# Fitting a nanobody to Puccinia holo-[acyl-carrier-protein] synthase

A tryptophan on one of the target's helices offers its broad indole ring to the binder, near a patch of aliphatic side chains and the edge of a strand. The target is holo-[acyl-carrier-protein] synthase from Puccinia, possibly a single domain of it, and the binder is a nanobody.

Target sequence: MVVRLSTWIVDISGWEPDPIEWTATLAQFSPEIQAKIRSYHHHIDAQRSLVGKLLVHTIVCRTYSVPWDSIKIQTRSDGKPYLDTPLPPGCRFQFNLSHDGSMVVCCFSEENWGPLTTQATTQKISVSPGIQATR

Starting nanobody: EVQLQASGGGLVQAGGSLRLSCAASRSISRFPRTGWYRQAPGKQRELVASIIAGIFLIYPDSVKGRFAISRDNAENTVYLQMNSLKPEDTAVYYCNTEDRSGRNFWGQGTQVTVSS

The predicted pose of the binder on its target:
């Protein structure tokens, strides 16, 4: 078993999507997720939640080369999110989302067939500054 | 269904700068991945910069801090600002976008040549 442990850290302090971009981004998710994000009283909480879900989508899409629309994130009865997307046999993907201030963090593990090994990495992900040429 | 047109390449001395542009024939603001790749003769195509989910910026270590990807959704255009250019940055640069169903679209390449 090959186990990779990874941490992606995103600072969202520079991310200020306009209302059209916000709505289009939110529309990528199920009505249930959209409703949850819209239920936050403070916009910063909605931003952190949306970025967290985008981060999981991004990681899964890149790791397993699956189409964006095939990725399905569900919530267990205890409130913990999980990946409900079929993965190749012998592959397991687990993740945890957290945040503190402007930081959104995803810790995730990938298990694949092979000799027992463990690898750990941390990656800081930059956030797009938005529209530069026409501000 | 999307046509991409890359431009802005050319010859520049080491230490110089270039800005590449990639114009899309339609809006790609909701496409989950758009980016720049490069290929030098005899080498495999490699990622140079990408915007993922409209928000996350990804760079390999070889260009981090020197290159910056950005986009203008109103103009359907993606940019690559390349600073502190080195001879090893010499390559054909391609822009690419991937739609939500996994279809990839590639622009024609633009040559960047960095002289010592």
């Amino acid at each position: 078993m090959v186990v990779r442990l990874s941490t992606w850290i995103v600072d969202i302090s520079g991310w200020e999507p306009d209302p059209i971009e916000w709505t289009a981004t939110l529309a990528q998710f199920s009505p249930e997720i959209q409703a949850k994000i819209r239920s936050y009283h403070h916009h910063i909480d909605a931003q952190r939640s949306l970025v967290g879900k985008l981060l999981v989508h991004t990681i899964v899409c890149r790791t397993y080369s699956v189409p964006w629309d095939s990725i399905k994130i569900q919530t267990r009865s205890d409130g913990k999110p999980y990946l409900d997307t079929p993965l190749p046999p012998g592959c397991r993907f687990q993740f945890n989302l957290s945040h503190d201030g402007s930081m959104v963090v995803c810790c995730f593990s990938e298990e694949n067939w092979g000799p027992l090994t463990t690898q750990a990495t941390t990656q800081k992900i930059s956030v797009s500054p938005g529209i530069q040429a026409t501000r | 269904e999307v046509q991409l047109q890359a431009s802005g390449g050319g010859l520049v001395q080491a230490g110089g700068s270039l800005r590449l542009s990639c114009a899309a024939s339609r809006s790609i603001s909701r496409f989950p991945r758009t980016g720049w790749y490069r290929q030098a003769p005899g080498k495999q195509r490699e990622l140079v910069a990408s915007i993922i989910a409209g928000i996350f910026l990804i760079y390999p270590d070889s260009v981090k801090g020197r290159f910056a990807i950005s986009r203008d959704n109103a103009e359907n255009t993606v940019y690559l600002q390349m600073n502190s250019l080195k001879p090893e940055d010499t390559a054909v640069y391609y822009c690419n976008t991937e739609d939500r169903s996994g279809r990839n679209f590639w622009g024609q390449g633009t040559q960047v040549t960095v002289s010592s």

All structures and binding effects here come from computation, and none is an experimental result. Residues are numbered sequentially along each chain, without an antibody numbering scheme. Each trial makes a replacement in the baseline, the best design so far.

## The aliphatic patch

With Phe56 to Ala, in CDR2, the binder is expected to bind far less tightly. The phenyl ring lies against the target's Val10, Val51, Leu54, Leu55, Thr58 and Ile125, whereas the alanine variant has no reliably predicted binding position. A methyl group probably cannot fill the space among these largely nonpolar residues. Phe56 stays.

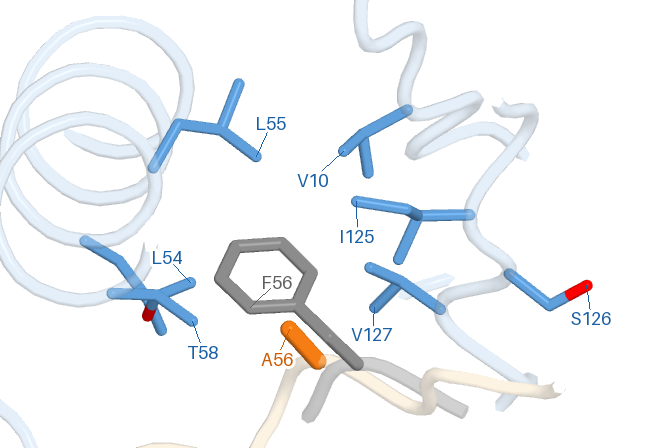
Phe56 to Ala near target Val10, Leu54, Leu55, Thr58 and Ile125, with the old side chain gray, the new one orange and target residues blue. In every panel, a dashed line is a polar contact in that particular model; the discussion ignores those that don't recur across predictions.

## Around the target's Trp68

It is through Pro32 to Val that CDR1 is modified, and predicted affinity rises. Both residues touch the target's Trp68, so the contacts do not explain the gain, although valine may sit better against the indole or free the backbone. Val32 enters the baseline.

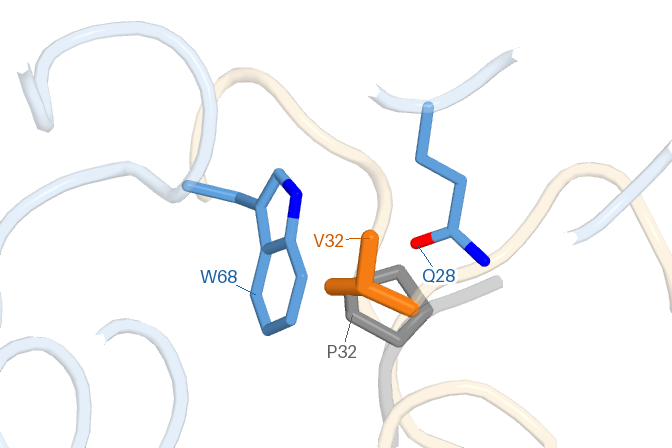
Pro32 to Val, with target Gln28 and Trp68.

Now, when it comes to Ile52 to Val, in CDR2, modelled binding gets better. Isoleucine touches the target's Thr58, while valine reaches Trp68 as well. Losing a carbon while staying nonpolar may let the loop settle closer. Val52 is carried forward.

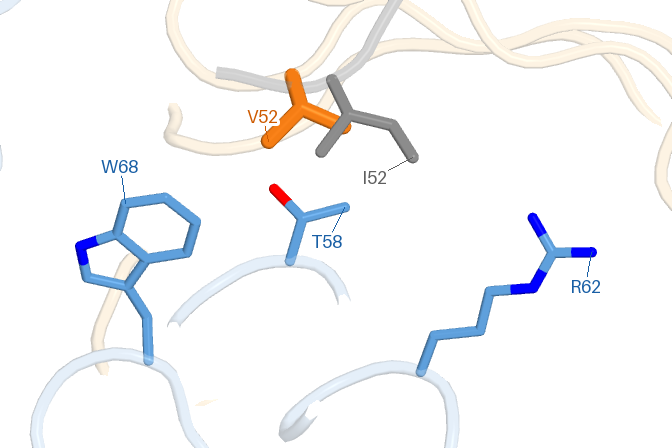
Ile52 to Val, with target Thr58, Arg62 and Trp68.

With Val52 to Tyr, the binder is expected to bind about as tightly. Tyrosine keeps the target's Thr58 but trades Trp68 for Arg62. The binder's Ala53 picks up Trp68, and its Ile58 reaches target Trp8 and Arg62. Meanwhile, backbone hydrogen bonds from binder Ser29 to target Gln28 and binder Ala53 to target Thr25 disappear, as does binder Ile55's contact with Thr25. Gains and losses seem to cancel, and Val52 remains.

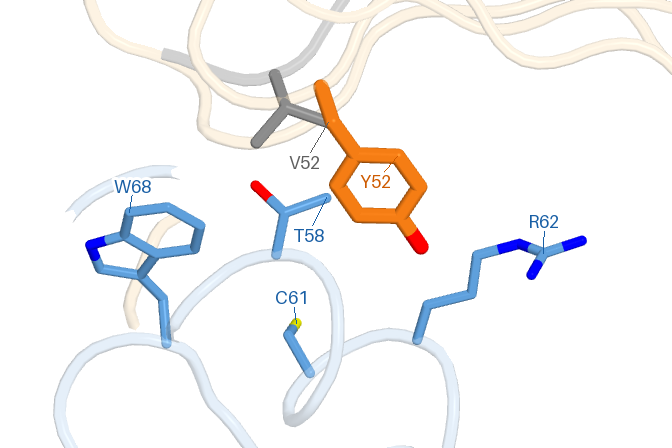
Val52 to Tyr, with target Thr58, Cys61, Arg62 and Trp68.

Val32 to Tyr modifies CDR1 again, and computed affinity holds roughly steady. Tyrosine meets the target's Trp68 as valine does, so the position apparently has room for a ring without profiting from it. The baseline keeps Val32.

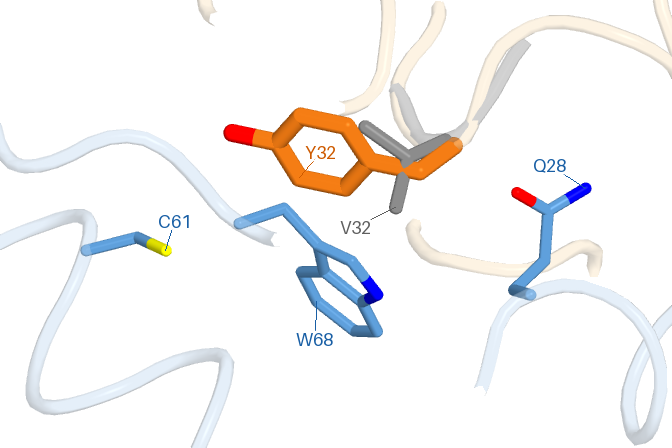
Val32 to Tyr, with target Gln28, Cys61 and Trp68.

When it comes to Val52 to Thr, predicted binding gets worse. Threonine holds the target's Thr58 but loses Trp68, which the binder's Ala53 again picks up. The same Gln28 and Thr25 interactions vanish as with tyrosine, this time without new contacts at target Trp8 and Arg62 to compensate. Threonine is nearly valine's shape, which suggests that its hydroxyl suits this spot less than a methyl. Val52 stays.

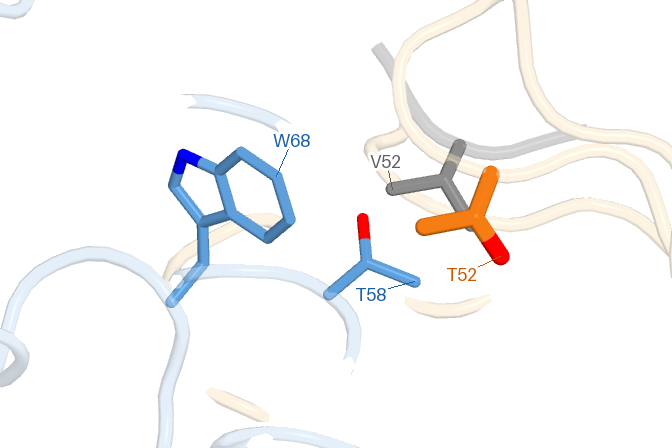
Val52 to Thr, with target Thr58 and Trp68.

## The rim beside CDR1 and CDR3

With Ser29 to Leu, the binder is expected to bind about as well as the baseline. The backbone hydrogen bond to the target's Gln28 survives, and leucine adds a contact with Ala24. The binder's Val32 and Ala53 also come against target Gln28 and Thr25, respectively. These additions may be too peripheral to matter, and Ser29 is retained.

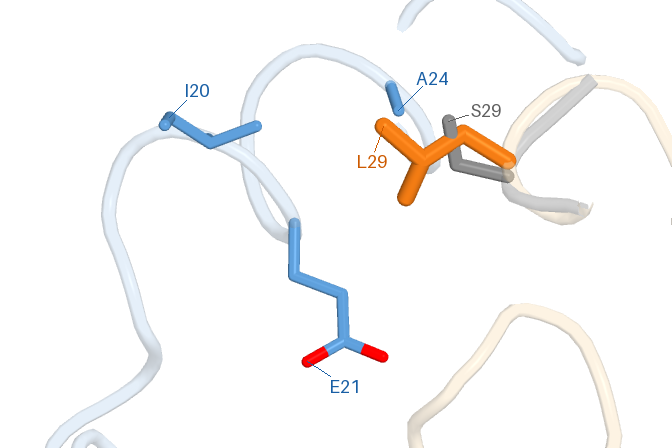
Ser29 to Leu, with target Ile20, Glu21 and Ala24.

Ser101 to Ile alters CDR3, and modelled affinity is essentially level. Either side chain only grazes the target's Pro67 and Asp69, so isoleucine probably buries little of its extra nonpolar surface. Serine stays.

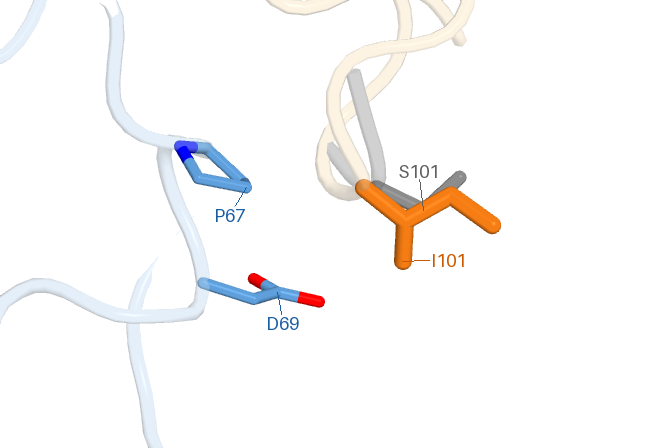
Ser101 to Ile, with target Pro67 and Asp69.

As for Ser29 to Arg, predicted binding stays about where it was. Arginine preserves the backbone hydrogen bond to the target's Gln28, touches Ala24 and forms a salt bridge with Glu21. Exposed charge pairs often gain little because water already solvates both partners, which may be the case here. The baseline is unchanged.

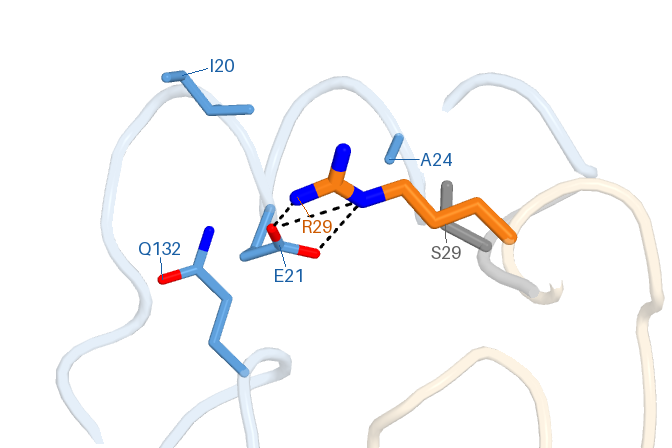
Ser29 to Arg, with target Ile20, Glu21, Ala24 and Gln132.

## The strand edge and neighboring loop positions

With Leu57 to Pro, in CDR2, the binder is expected to bind much less tightly. Leucine makes a backbone-to-backbone hydrogen bond with the target's Ser126 and lies along Ser126, Val127 and Ser128. Proline, which has no amide hydrogen, loses that bond and merely brushes the strand. The binder's Ile55 trades target Thr25 for Glu21 and its Ile58 gains Trp8, while its Phe56 loses Val51 and Leu54. Breaking the strand pairing probably unseats the phenyl ring too. Leu57 stays.

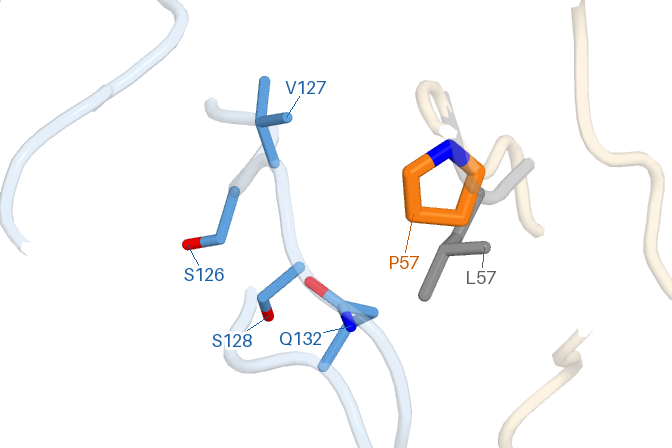
Leu57 to Pro, with target Ser126, Val127, Ser128 and Gln132.

Ile55 to Val trims a CDR2 side chain, and computed affinity rises. Both residues touch the target's Trp15, Thr25, Leu54 and Val127 and share a backbone hydrogen bond with Ser128. The only new contact is between binder Val32 and target Gln28, which also appeared with Leu29 to no benefit. A snugger fit is plausible, but the contacts do not establish it. Val55 joins the baseline.

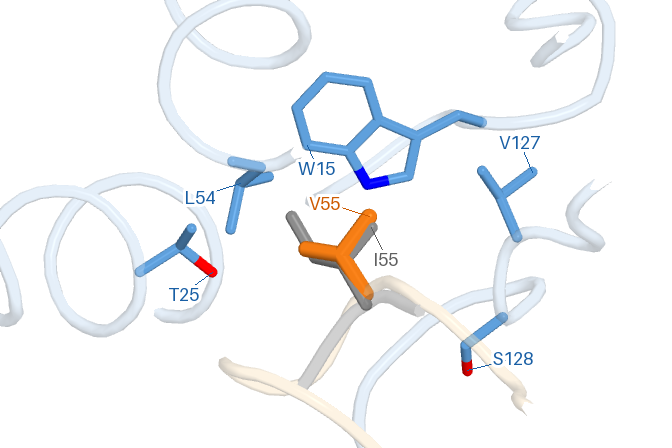
Ile55 to Val, with target Trp15, Thr25, Leu54, Val127 and Ser128.

When it comes to Ser29 to Ala, back in CDR1, predicted binding hardly moves. The backbone hydrogen bond to the target's Gln28 persists, as it does with leucine and arginine, so the side chain seems to matter little. Ser29 remains.

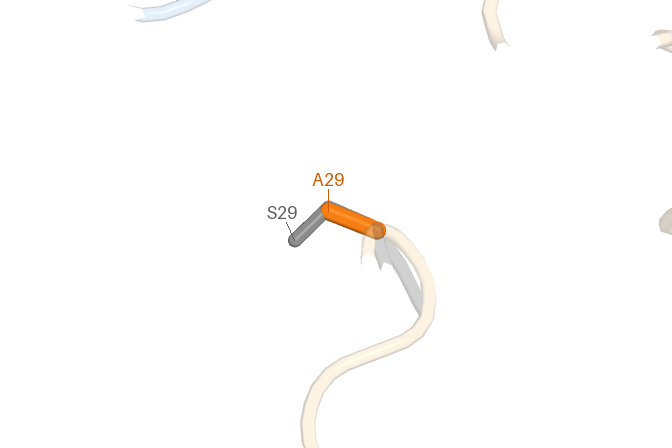
Ser29 to Ala, with no target residue close enough to be drawn.

With Tyr59 to Pro, in CDR2, the binder is expected to bind far more weakly. Tyrosine has no steady contact with the target, proline only skims its Arg62, and the binder's Val32 loses target Gln28. These small changes do not account for so large a drop. Proline may instead distort the nanobody strand that supports the binding loop. Tyr59 is kept.

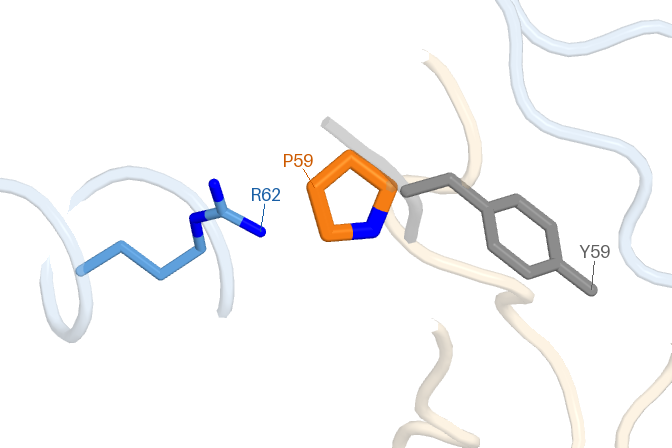
Tyr59 to Pro, with target Arg62.

Ile58 to Met modifies the adjacent position, and modelled affinity holds about steady. Methionine keeps the contact with the target's Ile125 and extends to Trp8. Its greater flexibility may offset the added contact, and Ile58 stays.

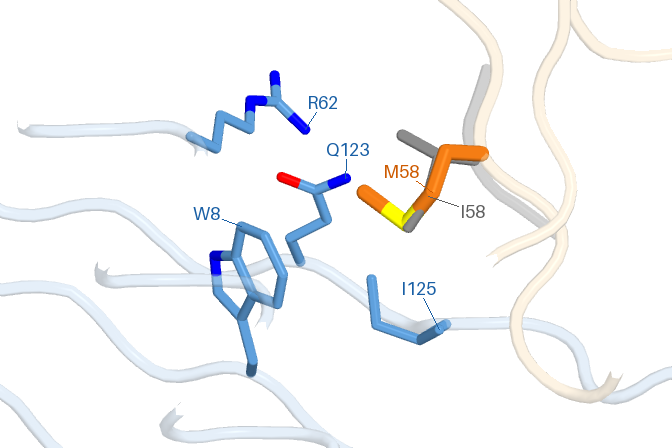
Ile58 to Met, with target Trp8, Arg62, Gln123 and Ile125.

As for Arg30 to Gly, in CDR1, predicted binding is much the same. Both residues make only glancing contact with the target's Gln28, so the arginine side chain appears dispensable. The binder's Val32 loses Gln28 at no evident cost. Arg30 is retained.

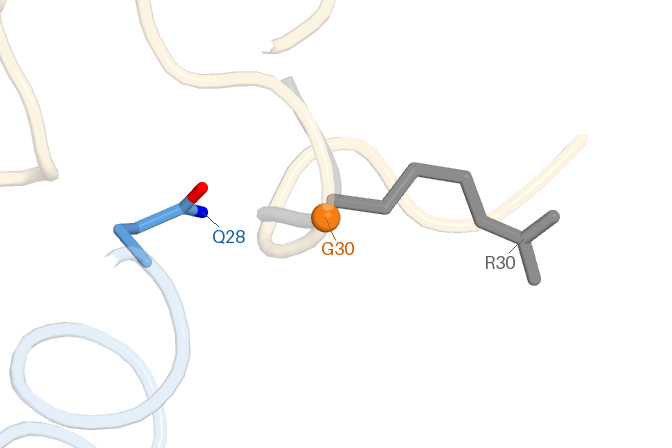
Arg30 to Gly, with target Gln28.

## The assembled interface

The best design combines Pro32 to Val, Ile52 to Val and Ile55 to Val. It is predicted to bind far better than the starting nanobody, with a confidently modelled interface.

Final nanobody: EVQLQASGGGLVQAGGSLRLSCAASRSISRFVRTGWYRQAPGKQRELVASIVAGVFLIYPDSVKGRFAISRDNAENTVYLQMNSLKPEDTAVYYCNTEDRSGRNFWGQGTQVTVSS

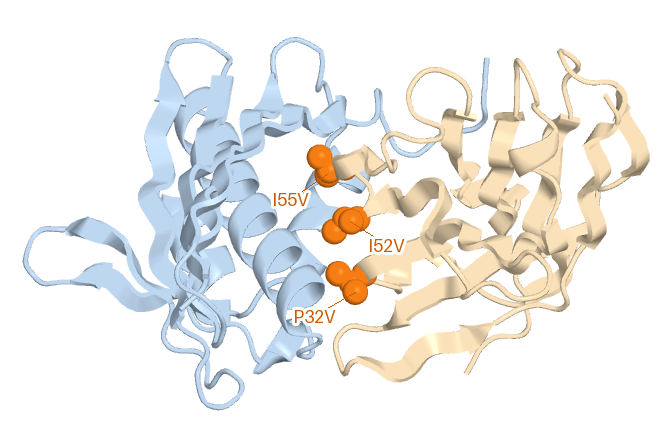
The final complex, with the target pale blue, the binder pale orange and side chains that differ from the start as orange spheres.

The predictions favor a binder centered on CDR2, with a large nonpolar side chain like Phe56 in the target's aliphatic patch and backbones at positions 55 and 57 paired with target Ser128 and Ser126. Around that core they favor valine: at binder position 55 beside target Trp15 and Leu54, at 52 against Thr58 and Trp68, and at 32 against Trp68. Tyrosine is tolerated at 32 and 52 without gain. The binder's Arg100 makes a salt bridge with target Asp69 and backbone hydrogen bonds with Trp68 and Asp69, though no trial tests its contribution.

Binder positions 29, 30, 58 and 101 accept the replacements tried, but extra contacts at the rim bring no clear predicted benefit. The changes the predictions disfavor are shrinking Phe56 to alanine, putting threonine's small polar side chain at 52, and introducing proline at 57 or 59.